Round by round: redesigning a three-helix minibinder for an HTH araC/xylS-type domain

The target is an HTH araC/xylS-type domain-containing protein from the PVC group.

Target sequence: MTSYGINDNEKSAFAGCSPLRPDTKIRHVEIVARLVERIHQQPGFFQRRGDIAFEALMSPAHFTRVFKSVTGQTPQNHLTEAKKQHSCELLGNPNLRIKQISARCGFVNQNHFSAWFKKQTGQSPSQFRAALRRI

Starting binder, 73 residues: MEFKNSLEILEYVKDVIRKARESGDKKEAADGIAEALKQFFQFFHKLGINLTPEDRERRNEIFKLRREYFASQ

A model of the two together, with the target as the first chain:
Amino acid sequence: MTSYGINDNEKSAFAGCSPLRPDTKIRHVEIVARLVERIHQQPGFFQRRGDIAFEALMSPAHFTRVFKSVTGQTPQNHLTEAKKQHSCELLGNPNLRIKQISARCGFVNQNHFSAWFKKQTGQSPSQFRAALRRI
Amino acid sequence: MEFKNSLEILEYVKDVIRKARESGDKKEAADGIAEALKQFFQFFHKLGINLTPEDRERRNEIFKLRREYFASQ
Repeated sequence: MTSYGINDNEKSAFAGCSPLRPDTKIRHVEIVARLVERIHQQPGFFQRRGDIAFEALMSPAHFTRVFKSVTGQTPQNHLTEAKKQHSCELLGNPNLRIKQISARCGFVNQNHFSAWFKKQTGQSPSQFRAALRRI
Repeated sequence: MEFKNSLEILEYVKDVIRKARESGDKKEAADGIAEALKQFFQFFHKLGINLTPEDRERRNEIFKLRREYFASQ
């Protein structure tokens, strides 16, 4: 069975969550909060903002505006931050090799992970791990 | 608003949710919740790579409080 046929009332109701009326703001906050939680549960699963926007049933452009209005940052920056936090958590476990951590964070190989991590934090994964041991 | 640590943001969110449940104005209550969640997101964004296991537990508790509130509405 094909669900074809979009009417103006459905478009208006869905688009009517913008501009920022109180009911629309609350719905946007709930949606974004749910997706933020999902990103932190499985940060290696999401590769780009489009994956996240799809779950919100929004276009990428609309989702970016909504997400930023709620969190203060773009979906891509948030995903990057979540991956940084996840990799730092894993680096705190001395039993995980850097190669294993790179794979869990969704990187093709350790070299890409290490270059990315250093770009994001100013330290290589090994340097970061060594700094944690001083505590 | 500034928070010293994740415990302070957790307690703030708990208090906002308690007041929201007591409120007779559902829109005012929901706006308070929305603002509290915005403060929560901004706080955890600032932690960056300094997130501790304890901070993660408190973040997860805030996610749980949010789920419970909206499920009850």

Every structure here is a model, and every verdict on binding comes from a computed prediction about the interface, not from a measurement.

The first round made the substitution K27E, in the binder's helix 2. Predicted affinity rose by a large margin, and K27E was carried forward. The original K27 had no steady contact with the target. In its place, E27 rested against the target's P22 and formed a salt bridge with the target's K25. The likely reason is charge: a lysine facing a lysine is poorly matched, while a glutamate there can pair with it.

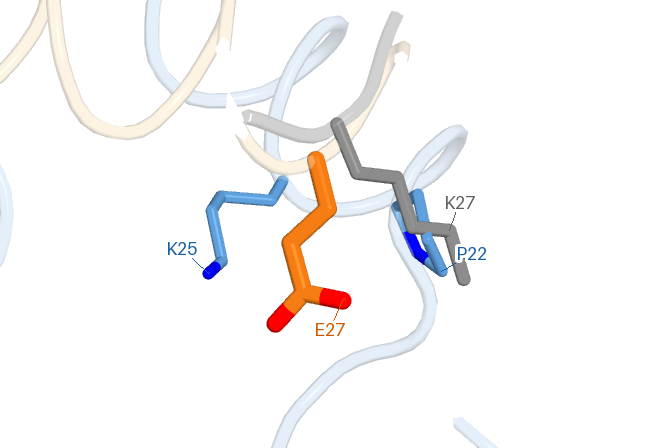
K27E near the target's P22 and K25, with the old side chain in gray, the new one in orange and the target's residues in blue. Throughout, dashed lines are the polar contacts of just the one model drawn; the text counts only contacts that most of the models share.

Next came I49T, in the loop between helices 2 and 3. It ranked about level with the running best, which stayed as it was. I49 had sat against the target's K84, C88 and F128; T49 kept K84 and C88 but lost F128. Threonine is smaller and more polar than isoleucine, so the lost contact is unsurprising. The flat result suggests that touching F128 counts for little in the prediction.

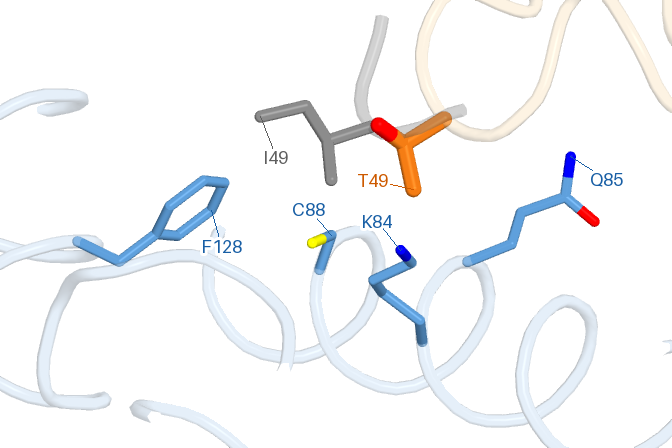
I49T in the loop, beside the target's K84, Q85, C88 and F128.

The following round tested F63L, in helix 3. The calculation strongly disfavored it, and F63 was kept. The phenylalanine had lain against the target's V36, E37 and H40, whereas L63 made only slight contact with E37. Leucine is hydrophobic too, so the probable loss is the size and flat aromatic face of the ring.

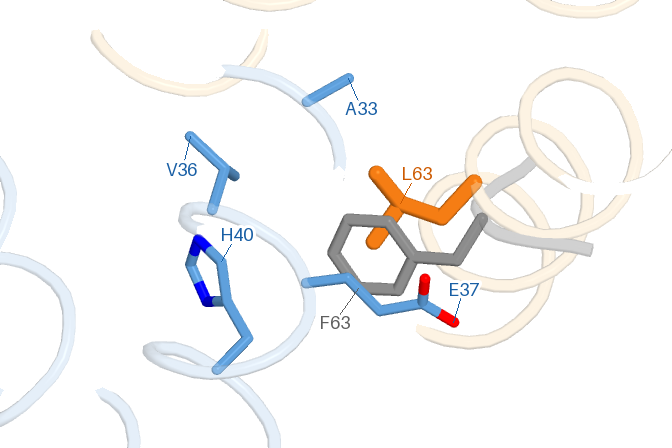
F63L in helix 3, with the target's A33, V36, E37 and H40.

Two neighbors in helix 2 then changed together: L37F/K38R. The pair ranked far better and became the new running best. L37 had touched the target's A33, while F37 rested against V29. K38 had made a side-chain hydrogen bond to the backbone of the target's S69 and lain against V70 and T71; R38 only grazed V70 and T71. On contacts alone, position 38 seemed to lose ground, so the larger aromatic at 37 may have mattered more, but this round cannot separate the two.

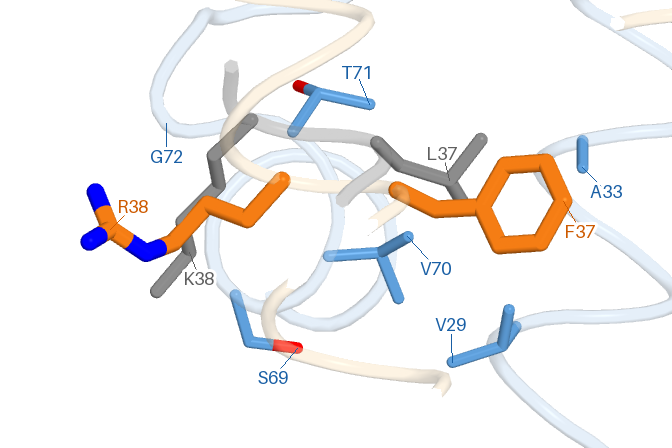
L37F/K38R in helix 2, with the target's V29, A33, S69, V70, T71 and G72.

F63L was then tried again, now alongside F37 and R38. Predicted affinity again fell steeply, and the substitution was dropped. F63 had still been covering the target's V36, E37 and H40, and L63 kept only E37. The same penalty in two backgrounds suggests that the need for an aromatic ring here does not depend on what sits at 37 and 38.

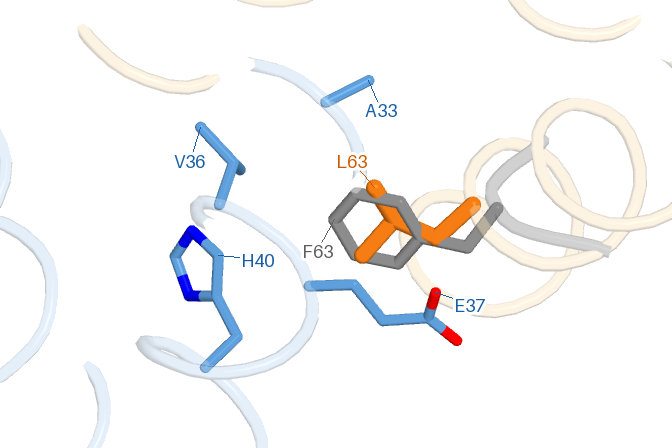
F63L in the background carrying F37 and R38, with the target's A33, V36, E37 and H40.

The next round paired E27I/F63Y, one substitution in helix 2 and one in helix 3. The double mutant ranked worse, and the running best stood. I27 still rested against the target's P22, as E27 had. Y63 kept E37 but lost V36 and H40, and the binder's R67 also lost its contact with E37. Tyrosine keeps the ring but adds a polar hydroxyl, which may suit the greasy V36 side poorly. The drop cannot be pinned on either substitution alone.

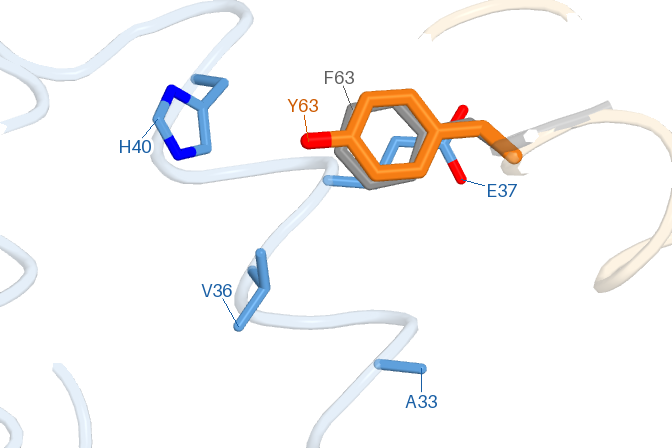
F63Y in helix 3, with the target's A33, V36, E37 and H40.

F37Q/R38I returned to the helix 2 pair. It was strongly disfavored by the calculation, and both original residues stayed. Q37 still reached the target's V29, as F37 had, and I38 had slight contact with V70 but none with T71. Elsewhere, F41 and F44 lost their backbone hydrogen bonds to the target's Q73 and Q85. A polar glutamine is a plausible weak point against a valine, though here it came with a second change.

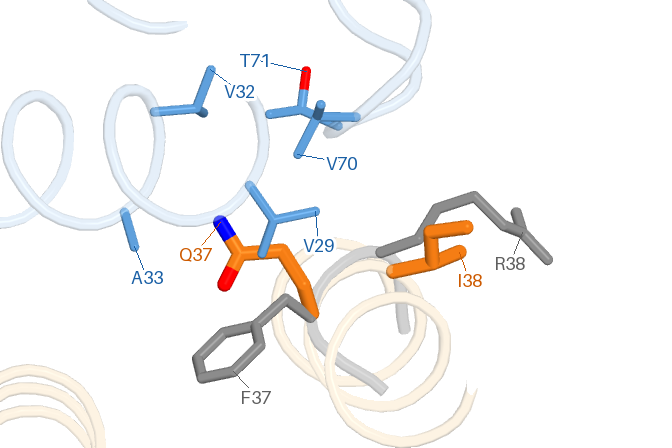
F37Q/R38I in helix 2, with the target's V29, V32, A33, V70 and T71.

F37Q was then made alone. It too ranked far worse, and F37 was retained. The modelling did not settle on a trustworthy placement this time, so there are no new contacts to compare with F37's hold on the target's V29. What the round does show is that this single substitution is enough to cause a large predicted loss. Swapping a large aromatic for a polar side chain beside hydrophobic target residues is the likely cause.

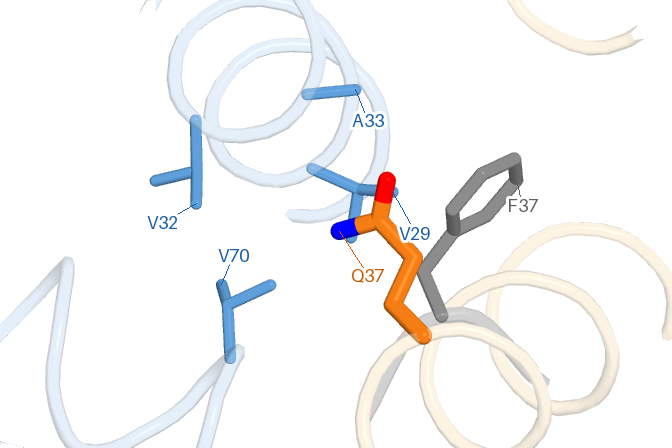
F37Q in helix 2, with the target's V29, V32, A33 and V70.

A30L came next, near the start of helix 2. Predicted affinity dropped sharply, and A30 was kept. The alanine had rested against the target's P22; the leucine lay against I26 instead. One greasy contact replaced another, so the contacts do not explain so large a fall. Leucine's extra bulk may be hard to fit here, but that is only a guess.

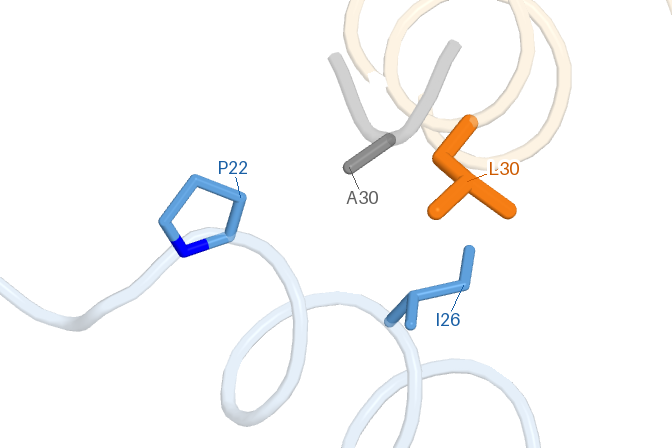
A30L in helix 2, with the target's P22 and I26.

The next round joined L51F/F70L, one substitution in the loop and one in helix 3. The pair ranked far worse and was set aside. L51 had sat against the target's Q85, and F70 against I26, V29 and E30. No dependable placement came out of the model, so the new contacts are unknown. Losing the aromatic ring at 70 could be part of the reason, but the loop change may have contributed as well.

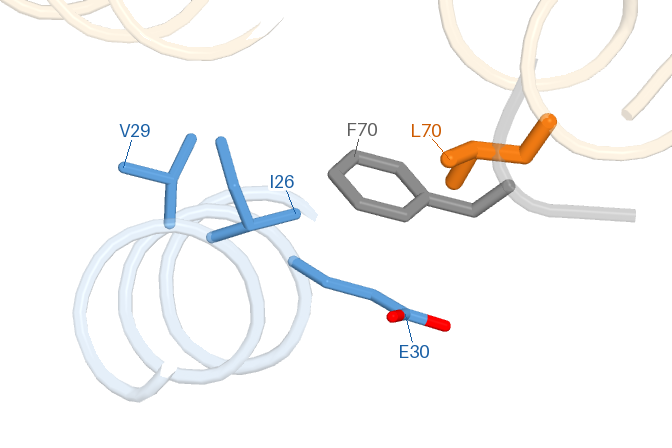
F70L in helix 3, with the target's I26, V29 and E30.

F44R, in helix 2, followed. The calculation disfavored it heavily, and F44 remained. F44's contact with the target was a hydrogen bond from its backbone to Q85, not one made by its ring. Once more the model gave no reliable placement. Because the side chain had no listed contact, the harm may come from putting a charge where the binder had a large hydrophobic group, perhaps disturbing its own packing.

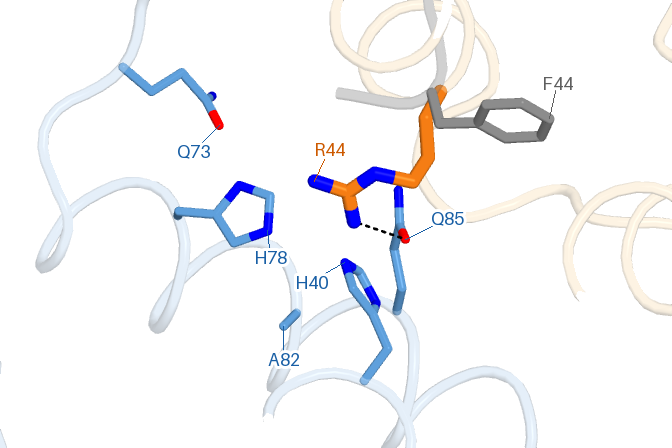
F44R in helix 2, with the target's H40, Q73, H78, A82 and Q85.

F41H/R66S changed helices 2 and 3 at once. Predicted affinity was essentially unchanged, and the running best was kept. F41 had covered the target's A33, V36, V70 and T71 and made a backbone hydrogen bond to Q73; H41 touched only Q73. R66 had lain against A33 and R34 with a salt bridge to E37, while S66 barely met A33. Such losses would suggest a penalty, and the contacts do not explain its absence. The whole pose shifted, however, and E27 regained its salt bridge with the target's K25, which may have offset part of the cost.

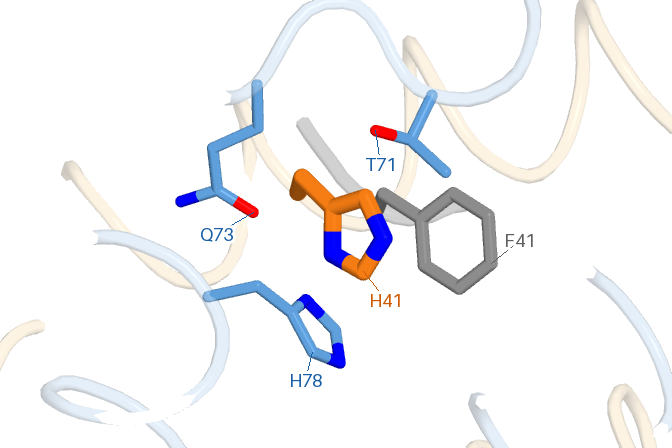
F41H in helix 2, with the target's T71, Q73 and H78.

E27M/R56Q removed a charge from helix 2 and another from helix 3. It ranked worse, and neither substitution was carried forward. M27 still rested against the target's P22, as E27 had. R56 had paired with the target's E89 in a salt bridge, and Q56, which is uncharged, made only faint contact with it. Losing that charge pairing is a reasonable explanation, though the two changes were not tested apart.

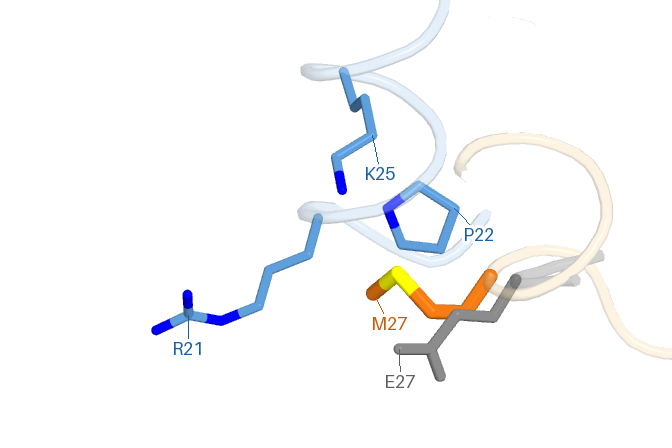
E27M in helix 2, with the target's R21, P22 and K25.

L51P/F63H combined a loop substitution with one in helix 3. Predicted affinity fell, and the running best held. P51 stayed against the target's Q85, just as L51 had. H63 kept E37 but not V36 or H40, and backbone hydrogen bonds from F41 and F44 disappeared, as did the one between R59 and H40. Histidine is smaller and more polar than phenylalanine, which may account for the lost V36 contact, but the proline could have played a part.

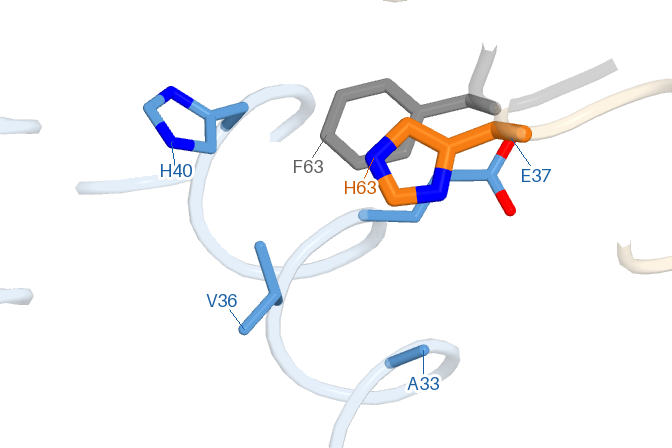
F63H in helix 3, with the target's A33, V36, E37 and H40.

F70I, near the end of helix 3, was tested by itself. It ranked far worse, and F70 stayed. The phenylalanine had spanned the target's I26, V29 and E30; the isoleucine reached only E30. R66 gained a salt bridge with E30, but this did not rescue the prediction. Isoleucine is hydrophobic, so the likely shortfall is the reach of the aromatic ring.

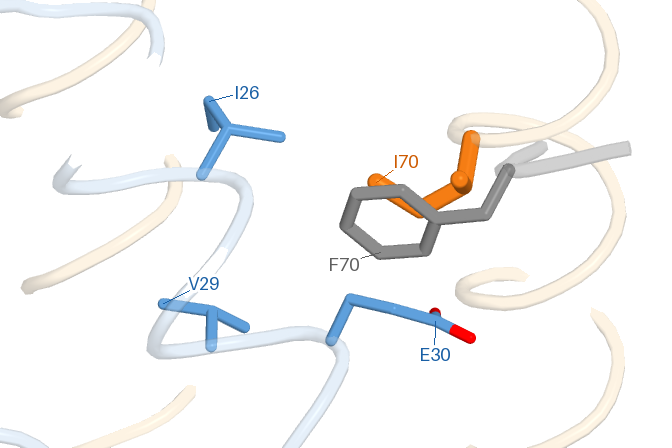
F70I in helix 3, with the target's I26, V29 and E30.

R38V/R59S then took an arginine from each of helices 2 and 3. The result was strongly disfavored, and both arginines were kept. V38 had slight contact with the target's S69 and V70, not much different from R38's light touch on V70 and T71. R59 had hydrogen-bonded to H40 and Q85, while S59 had no steady contact at all. The short serine probably cannot span the gap, which makes position 59 a suspect, not a proven cause.

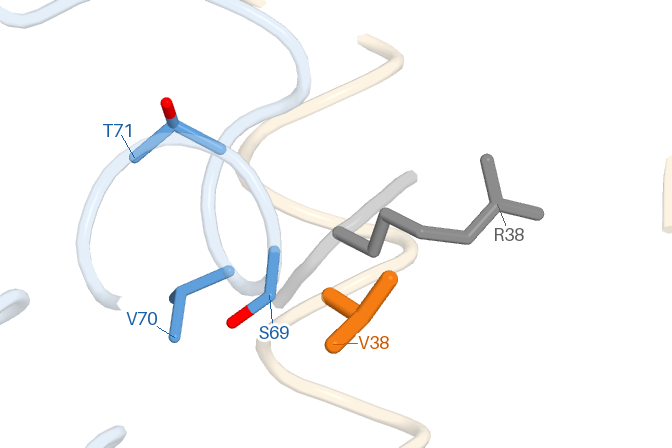
R38V in helix 2, with the target's S69, V70 and T71.

A30N/F41V altered two helix 2 positions. The pair ranked better and replaced the running best. N30 rested against the target's I26, where A30 had met P22. V41 touched T71 and Q73, giving up A33, V36 and V70. F37 now covered those same three residues, perhaps because the smaller valine left it room. The gain belongs to the pair, since neither substitution was tried alone.

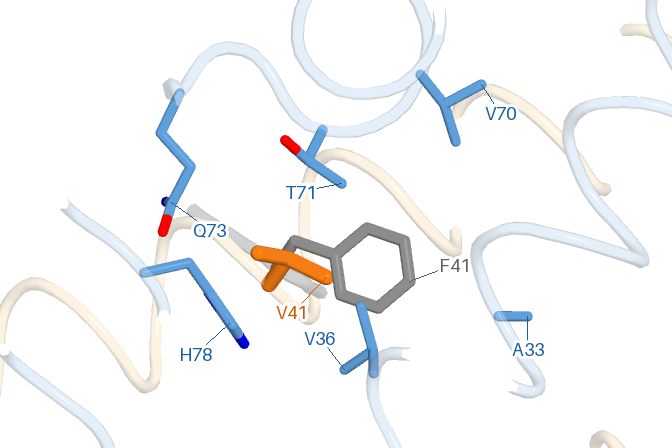
F41V in helix 2, with the target's A33, V36, V70, T71, Q73 and H78.

That was the last round, and its design is the overall best. It carries K27E, A30N, L37F, K38R and F41V, and it ranks far better than the start.

Final design: MEFKNSLEILEYVKDVIRKARESGDKEEANDGIAEAFRQFVQFFHKLGINLTPEDRERRNEIFKLRREYFASQ

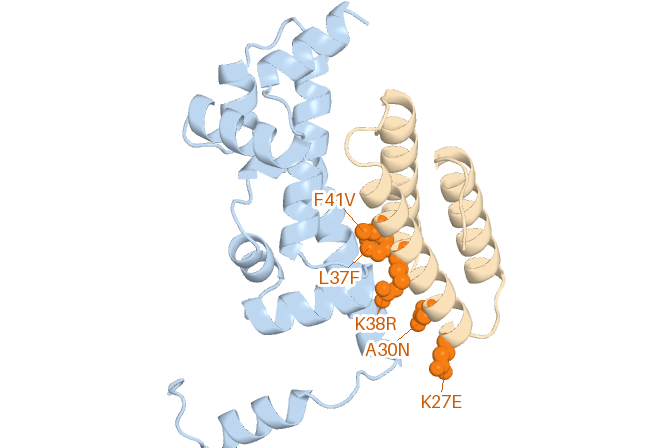
The whole final complex, with the target in pale blue, the binder in pale orange and the side chains that differ from the start as orange spheres.

What the predictions favor for this target is an aromatic core framed by matched charges. Phenylalanine at 63 and 70 lies against the target's helices, around V36, E37 and H40 at one end and I26 and E30 at the other. Leucine at 63 and isoleucine at 70 each cost a great deal on their own. Tyrosine and histidine at 63 also ranked worse, though always with a partner. Position 37 wants a large hydrophobic side chain, ideally phenylalanine, facing V32, A33, V36 and V70; glutamine alone was heavily penalized. Position 44 should not take an arginine.

Charge should complement the target. Glutamate at 27 suits the neighborhood of K25 far better than lysine. Arginines at 56 and 59 meet E89, and H40 and Q85, and are probably worth keeping, although their replacements were only tested in pairs. Arginine at 38 carries the same doubt.

Other positions are more forgiving. Threonine at 49 changed little, and position 41 tolerated histidine or valine in combination. At 30, leucine is best avoided, while asparagine was accepted alongside F41V. The broad lesson is to keep the rings, match the charges, and not assume that any hydrophobic residue can stand in for an aromatic one.